# Designing a helical minibinder for a Flavobacteriales acyltransferase

How does a small protein grip a helical surface rich in leucine, with lysines near one end and tyrosines near the other? This site on a Flavobacteriales acyltransferase poses that problem to an 87-residue minibinder. All structures and binding outcomes here are computed predictions rather than measurements.

Target sequence: MKTVLKALLGDLLYFLTKLVGYLYWNYKGVRITFSCQVAMKAKIAKGCVFTGNSIITEYAEIGAYTYGHNVNINNATLGSYCSLGPDVKIGLDEHPLDKESTHPHFYQKITQNRSIIQDHVWIGTNSVILCGVKIFEHSVIAAGAVVKHDVETRTIVGGVPAQFLKRI

Starting binder: HMTEEERRRPREIDRQFERLPRELEKLEEATERLMRVIDKIERHDRRGGPSGDEADRDEREYTEAMDEWHEALERFLEPLREIQRLL

Here is the predicted structure of the unmutated complex.
């Protein structure tokens, strides 16, 4: 009986947190679906659209008219008019390499550098943008790329790790 | 030109949304307290059950935590009901 009550209380909090985010962001002109987990403390400008099971943490800052589906955005600043393909991941936490283990039991949380994505960037589906990367305006990240180095304005990069492909 | 109500209604909605994070945090805290009390009672049951004063303290703590939780839930629901009314 009491184990069931604890599970129900946890599920209720999870539901209420999602409900609050859904109502708040749609009221503020940021369209999200109920399945999203978008922190109220995030900074998201109007006209953005996030669908599917997108996760946007309180550390994210996102400019106007940027959209994504099933995206995961953490410690990052994104500009306006960015196109995020499905399943793009930006600025997720990294584990230190200089401890006894990479398992969190063996270290205190470390500070991550922010990822910075400028305006008009197109990031293809299933791409990963590592912490501390700066992607300059009008650039394109090909699908399935892992970006670990800065990307110059008006270039296309791709691959794992992402490398220069073409200037636009 | 907007009417006075058309100007007042968005500001009133904004005020209710500003309450939500605060009231949700209080509900989270009350929920954590209730869960800790439930965990304690379950540990007593697994150890062969509480007796005497321990059982009385367990019941008082549960009742207090549940009452606080209900109050926190009602306070959280207030701004939601107002937002629904205003939209």

Each variant is built on the incumbent, the best design so far, and compared with it. Target residues are labelled as such; all others belong to the binder.

## 1. D14F+E28M+L34W

On the binder's first helix, Asp14 hydrogen-bonds to target Tyr27, while Glu28 and Leu34 rest against target Leu13 and Leu9, respectively. Would discarding this variant mean missing a better binder?

Result: No; predicted binding declines sharply. No reliable complex emerges, so contacts cannot show which change is responsible.

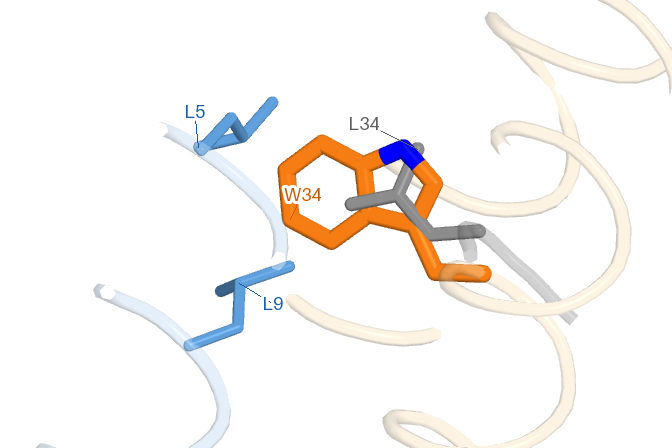
L34W beside target Leu5 and Leu9, with the old side chain gray, the new one orange and target residues blue. Throughout, dashed lines are the polar contacts of just the one model drawn; the text follows the consensus of the predictions, so the two can differ.

## 2. E28Q+E42A+F76I

Glu28 touches target Leu13, and Glu42 meets target Lys2 and hydrogen-bonds to target Thr3. Phe76, on the second helix, covers target Leu16 and Val20. What is the predicted effect on binding?

Result: Negative. Gln28 keeps its contact, Ala42 only grazes target Lys2, and Asp45 gains a salt bridge to that lysine. Ile76 has no steady partner, so lost nonpolar packing is a plausible cause.

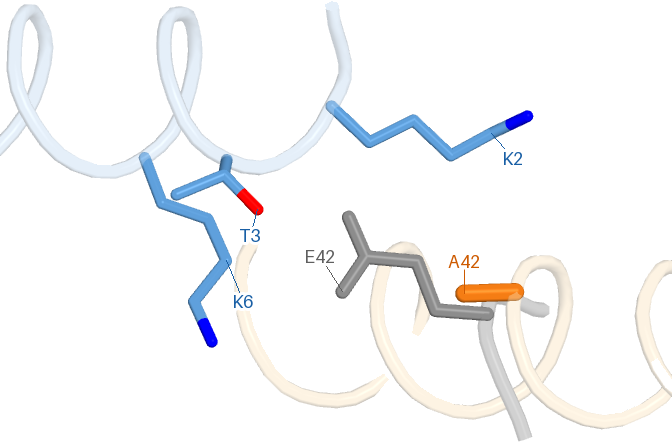
E42A beside target Lys2, Thr3 and Lys6.

## 3. D14E+I38L

Asp14 hydrogen-bonds to target Tyr27, and Ile38 nestles among target Lys2, Leu5 and Lys6. How does the thermodynamic favorability of binding respond?

Result: It is predicted to fall. Glu14 trades the hydrogen bond for a salt bridge to target Lys28, and Leu38 loses target Lys2. Glu42 leaves the backbone of target Thr3 and pairs with target Lys6, while Asp45 pairs with target Lys2. The added salt bridges apparently cannot replace the original fit.

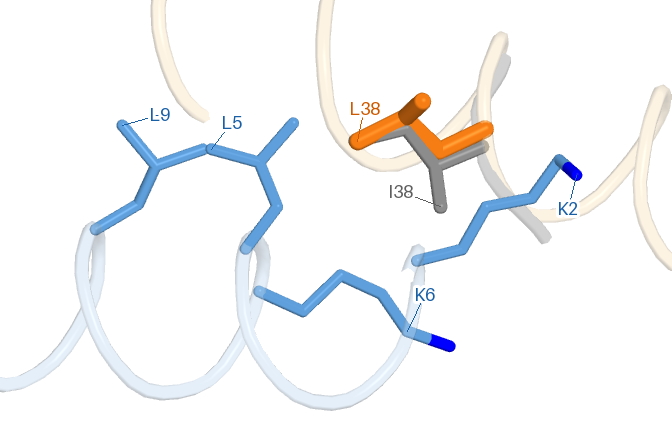
I38L among target Lys2, Leu5, Lys6 and Leu9.

## 4. P10F+L27Y

In the first helix, Pro10 grazes target Tyr27 and Leu27 lies against target Leu13. True or false: these changes would favor binding.

Result: True, as modelled, and this variant becomes the incumbent. The binder's Tyr27 spans target Leu13 and Leu16, while Phe10 still makes only glancing contact. Glu18 and Glu25 gain salt bridges to target Lys28 and Lys41, respectively, and Leu24 reaches target Met40. Broader leucine coverage may help, as may removing a proline from a helix.

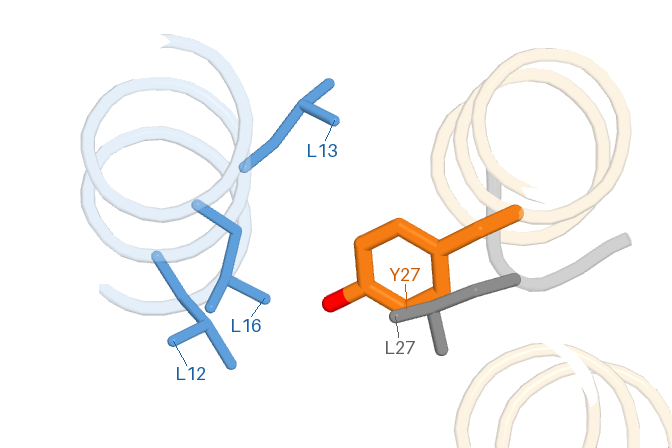
L27Y beside target Leu12, Leu13 and Leu16.

## 5. E28T

Glu28 sits against target Leu13. Is threonine there a help, a hindrance or neither?

Result: A help to predicted binding, and it is carried forward. Thr28 touches the same leucine, and Glu42 loses its packing against target Lys2, so the contacts offer little explanation. A small, uncharged side chain probably suits a nonpolar neighbor better than a carboxylate does.

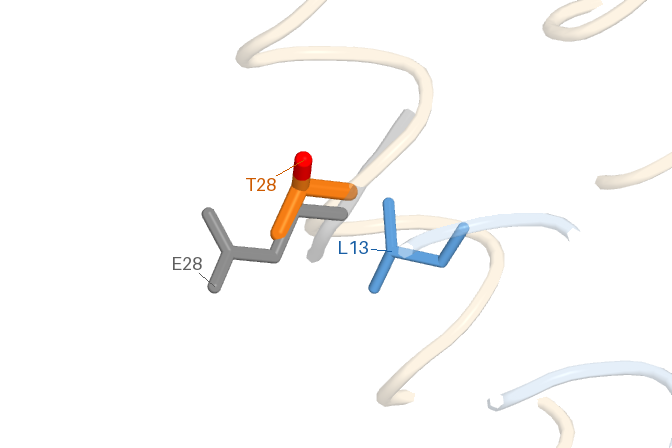
E28T beside target Leu13.

## 6. Y27L+T28E+M35Q

The binder's Tyr27 covers target Leu13 and Leu16, Thr28 touches target Leu13, and Met35 lies along target Lys6 and Leu9. True or false: this variant would outperform the incumbent.

Result: False; it is predicted to underperform. Leu27 merely brushes target Leu16, Glu28 still meets target Leu13, and Gln35 hydrogen-bonds to the backbone of target Lys6 but leaves target Leu9. Among other shifts, Leu20 and Leu24 lose target Met40. Undoing the helpful Thr28 and removing the neighboring ring probably both contribute.

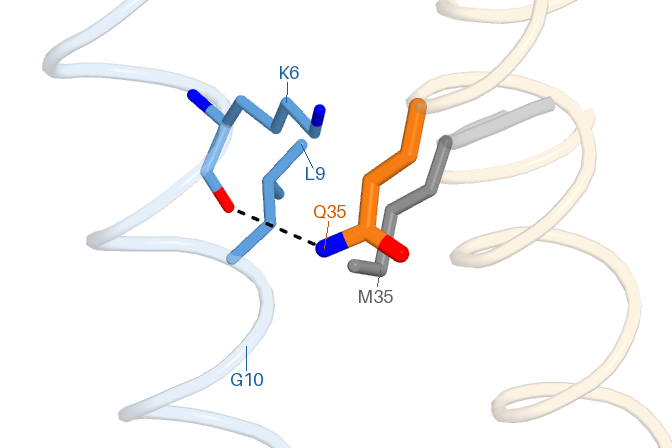
M35Q beside target Lys6, Leu9 and Gly10.

## 7. D14N+E18D+L34Q+F76W

Asp14 hydrogen-bonds to target Tyr27, and Glu18 pairs with target Lys28. Leu34 touches target Leu9, and Phe76 covers target Leu16 and Val20. Would dropping this variant sacrifice a better binder?

Result: No; computed binding is far worse, with no dependable pose. A polar amide beside target Leu9 or crowding by Trp76 could contribute, but neither is tested alone.

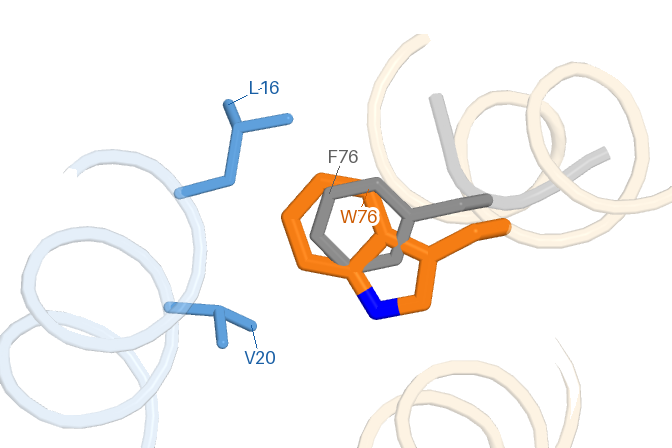
F76W overlaid on the incumbent's pose, beside target Leu16 and Val20.

## 8. E4P+R11A+W69Y

Glu4 and Arg11 have no lasting target contact, while Trp69, on the second helix, touches target Leu9. What verdict describes the expected effect on binding?

Result: Positive. All three changes join the incumbent. Tyr69 retains target Leu9, and neither Pro4 nor Ala11 gains a partner, so the contacts leave the improvement unexplained.

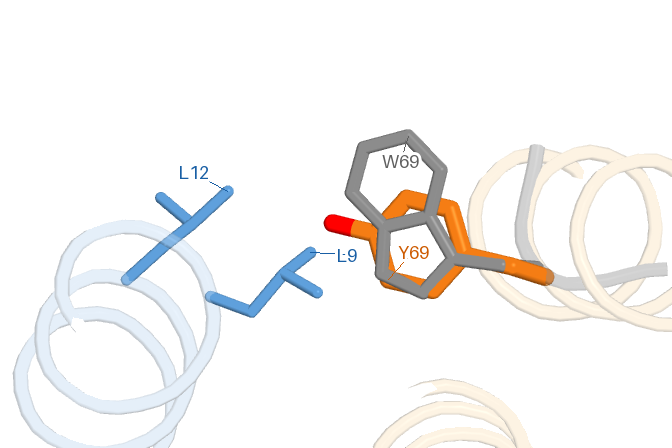
W69Y beside target Leu9 and Leu12.

## 9. M35Y+D39Y+E42D+D45E

Late in the first helix, Met35 touches target Lys6 and Leu9, Asp39 forms a salt bridge with target Lys6, and Glu42 hydrogen-bonds to target Thr3. Asp45 has no steady partner. What happens to the favorability of binding?

Result: It drops steeply in the prediction, and the binder cannot be placed reliably. Two bulky rings may crowd target Lys6 while depriving it of its acidic partner.

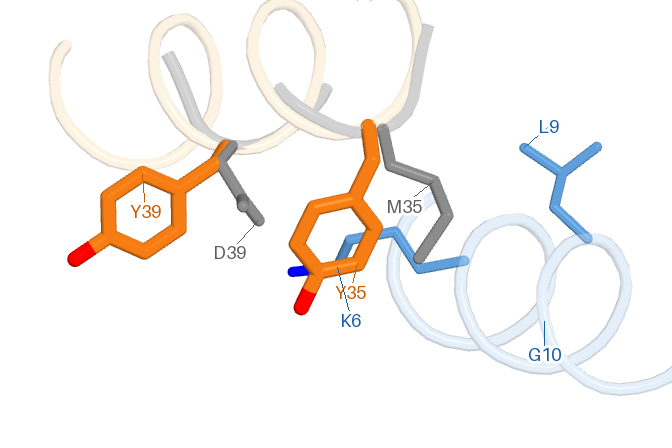
M35Y+D39Y beside target Lys6, Leu9 and Gly10.

## 10. E18P+D56V+Y62F

In the incumbent, Glu18 and Asp56 make no steady target contact, and Tyr62 skims target Leu5. True or false: these changes would promote binding.

Result: False; they are predicted to disfavor it strongly, leaving no trustworthy pose. Proline lacks a backbone amide hydrogen, so Pro18 may disrupt the first helix right beside the interface residue Phe17.

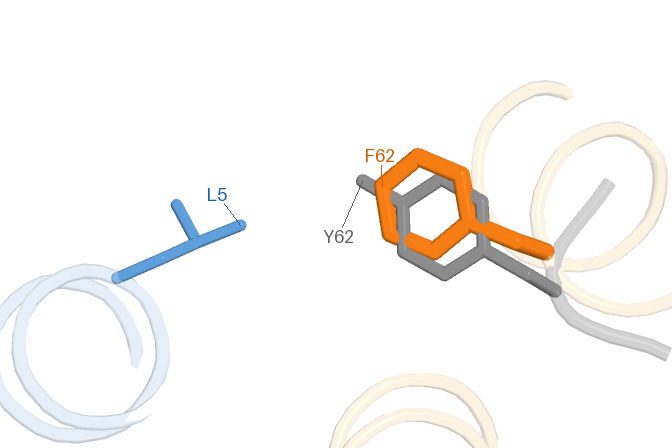
Y62F beside target Leu5.

## 11. P21G+E29A+M35Q+Q84L

Pro21 touches target Met40, and Met35 meets target Lys6 and Leu9. Glu29 and Gln84 lack steady partners. What is the verdict: help, hindrance or neither?

Result: A predicted help, making this the incumbent. Leu84, on the second helix, reaches target Leu23. Gln35 hydrogen-bonds to the backbone of target Lys6 and keeps both of methionine's contacts. Phe10 gains packing and a backbone hydrogen bond with target Tyr27. Phe17 picks up target Met40 as Leu20, Gly21 and Leu24 draw away from it, and Ala29 has no partner. The new packing and hydrogen bonds plausibly contribute, but no change earns sole credit, and Gln35 also appears in the losing variant 6.

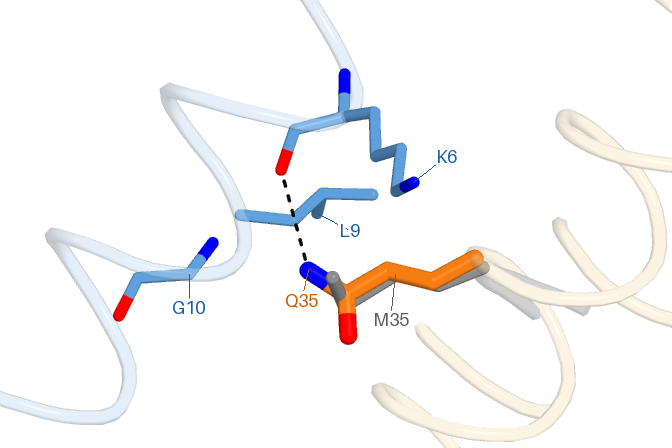
M35Q beside target Lys6, Leu9 and Gly10.

## 12. E61D

Glu61, on the second helix, has no persistent target contact. True or false: this variant would beat the incumbent.

Result: False; the two roughly tie in predicted binding, and the incumbent stays. Asp61 keeps the charge and likewise lacks a partner, which probably explains the tie.

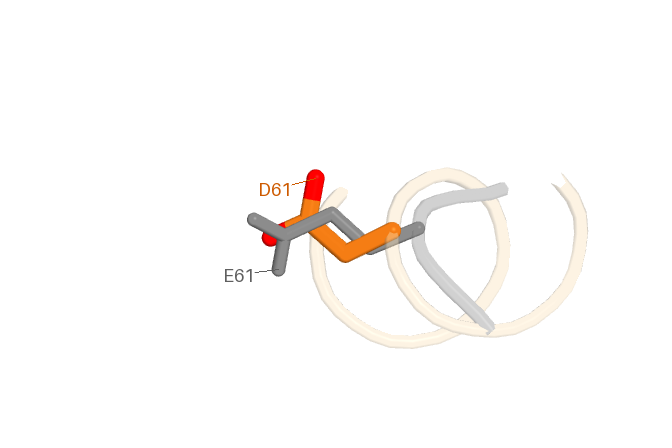
E61D, with no target residue close enough to draw.

## 13. D14F+L24Y+E25D+L34I

Asp14 hydrogen-bonds to target Tyr27, and Glu25 pairs with target Lys41. Leu24 and Leu34 touch target Val20 and Leu9, respectively. Would leaving this variant out mean overlooking a better binder?

Result: No; modelled binding is much poorer, and no credible complex forms. Both polar interactions are put at risk and two packing side chains change shape, so the cause is unresolved.

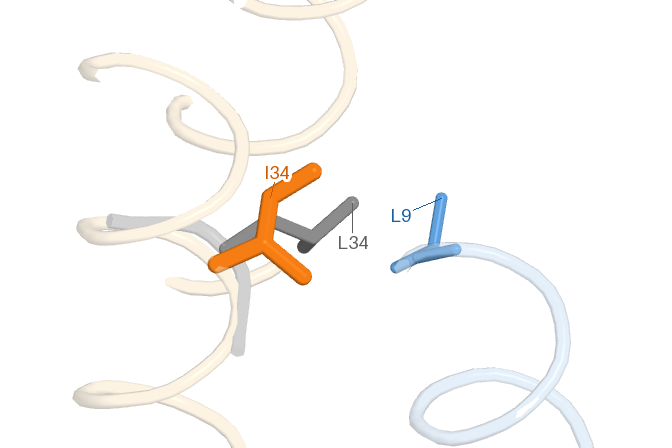
L34I overlaid on the incumbent's pose, beside target Leu9.

## 14. I13Y+G21V+L34W+E42D

Ile13 touches target Tyr27, Gly21 grazes target Met40, Leu34 meets target Leu9, and Glu42 hydrogen-bonds to target Thr3. What is the computed effect on binding?

Result: Negative. Tyr13 keeps its partner, Val21 rests against target Met40, and Trp34 spans target Leu5 and Leu9. However, Asp42 disengages, Phe17 loses target Met40, and Glu25 loses target Lys41. The larger side chains may gain local contact at the expense of the overall fit.

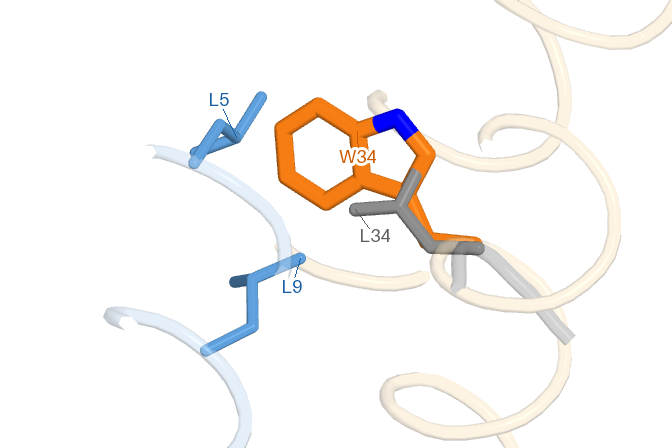
L34W beside target Leu5 and Leu9.

## 15. F17S+L24H+E25Q+L34M

Phe17 sits among target Leu23, Tyr24, Tyr27 and Met40. Leu24, Glu25 and Leu34 engage target Val20, Lys41 and Leu9, respectively. How is the favorability of binding affected?

Result: It is predicted to plunge, with no reliable pose. Serine cannot fill the space of an aromatic ring, making F17S a reasonable suspect, though the other changes could also matter.

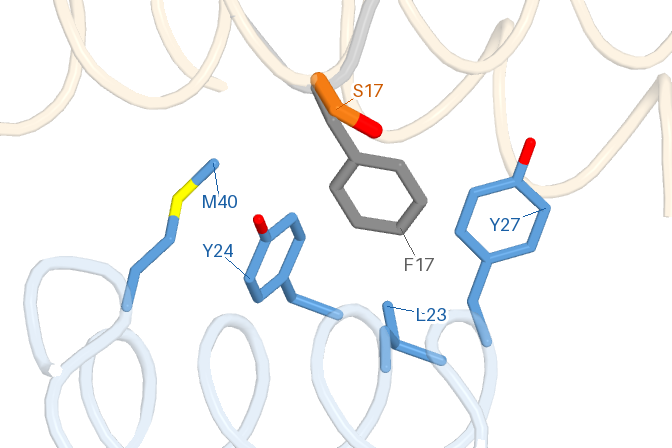
F17S overlaid on the incumbent's pose, among target Leu23, Tyr24, Tyr27 and Met40.

## 16. L34Y

Leu34 lies against target Leu9. True or false: tyrosine there would favor binding.

Result: False; predicted binding is about the same, and leucine stays. Tyr34 keeps the contact, and Leu80 reaches target Leu19. This position apparently has room for a ring, which cautions against blaming earlier losses on its size alone.

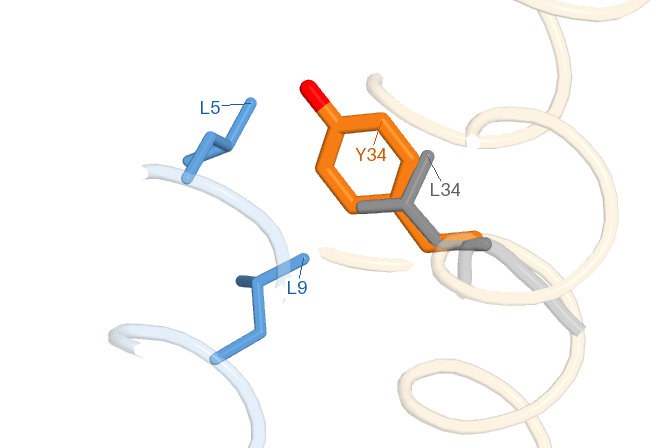
L34Y beside target Leu5 and Leu9.

## 17. E42Y

Glu42 hydrogen-bonds to both the backbone and side chain of target Thr3. Does tyrosine help, hinder or do neither?

Result: Neither, by prediction, so glutamate stays. Tyr42 only skims target Thr3. The lost hydrogen bonds seem to be worth little overall, perhaps because water competes for them.

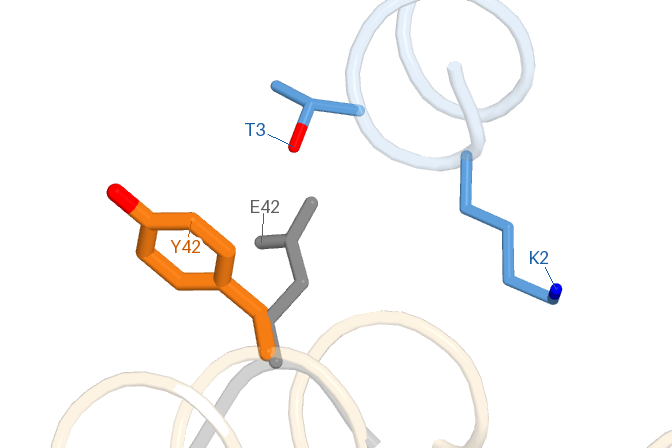
E42Y beside target Lys2 and Thr3.

## 18. D14S+E25Q

Asp14 rests against and hydrogen-bonds to target Tyr27, while Glu25 forms a salt bridge with target Lys41. True or false: this variant would outdo the incumbent.

Result: False; it is expected to bind less well. Ser14 and Gln25 scarcely reach those partners, suggesting that at least one of the two carboxylates matters.

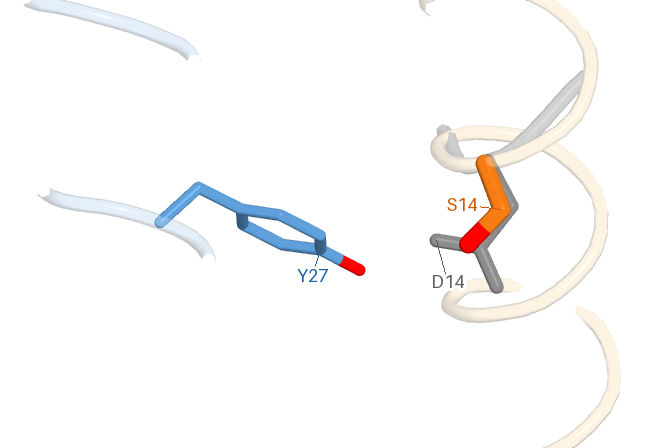
D14S beside target Tyr27.

## What this target wants

Variant 11 is the overall best, with far better predicted binding than the start. It carries E4P+P10F+R11A+P21G+L27Y+E28T+E29A+M35Q+W69Y+Q84L.

Final binder: HMTPEERRRFAEIDRQFERLGRELEKYTAATERLQRVIDKIERHDRRGGPSGDEADRDEREYTEAMDEYHEALERFLEPLREILRLL

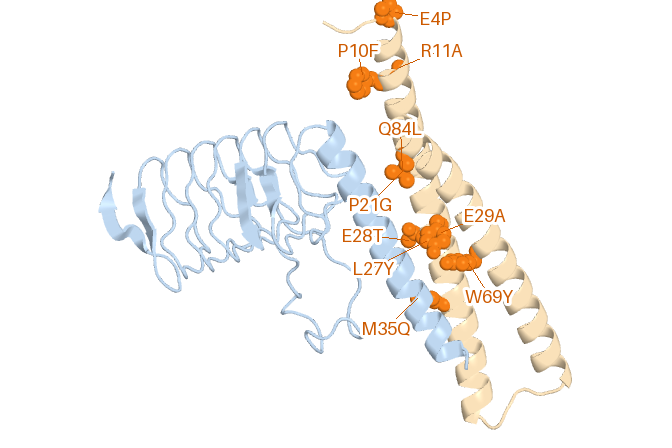
The final complex, with the target pale blue, the binder pale orange and side chains that differ from the start as orange spheres.

The predictions favor a long, largely nonpolar face. Phe10, Ile13 and Phe17 gather around target Tyr27, while Leu20, Leu24, Tyr27 and Phe76 together cover target Leu13, Leu16 and Val20. Leu84 meets target Leu23, Leu34 and Tyr69 meet target Leu9, and Ile38 fits among target Lys2, Leu5 and Lys6. Beside target Leu13, threonine is favored over glutamate at binder position 28, the only gain traced to a single change.

They also favor keeping polar partners along that face: Asp14 for target Tyr27, Glu25 for target Lys41, and Gln35 and Asp39 for target Lys6. Binder positions 34 and 42 each accept tyrosine with little predicted effect.

The warnings all rest on combined changes. With that limit, the predictions argue against replacing Asp14, removing the rings of Phe17 or Phe76, crowding target Lys6 with aromatics, or placing proline at binder position 18.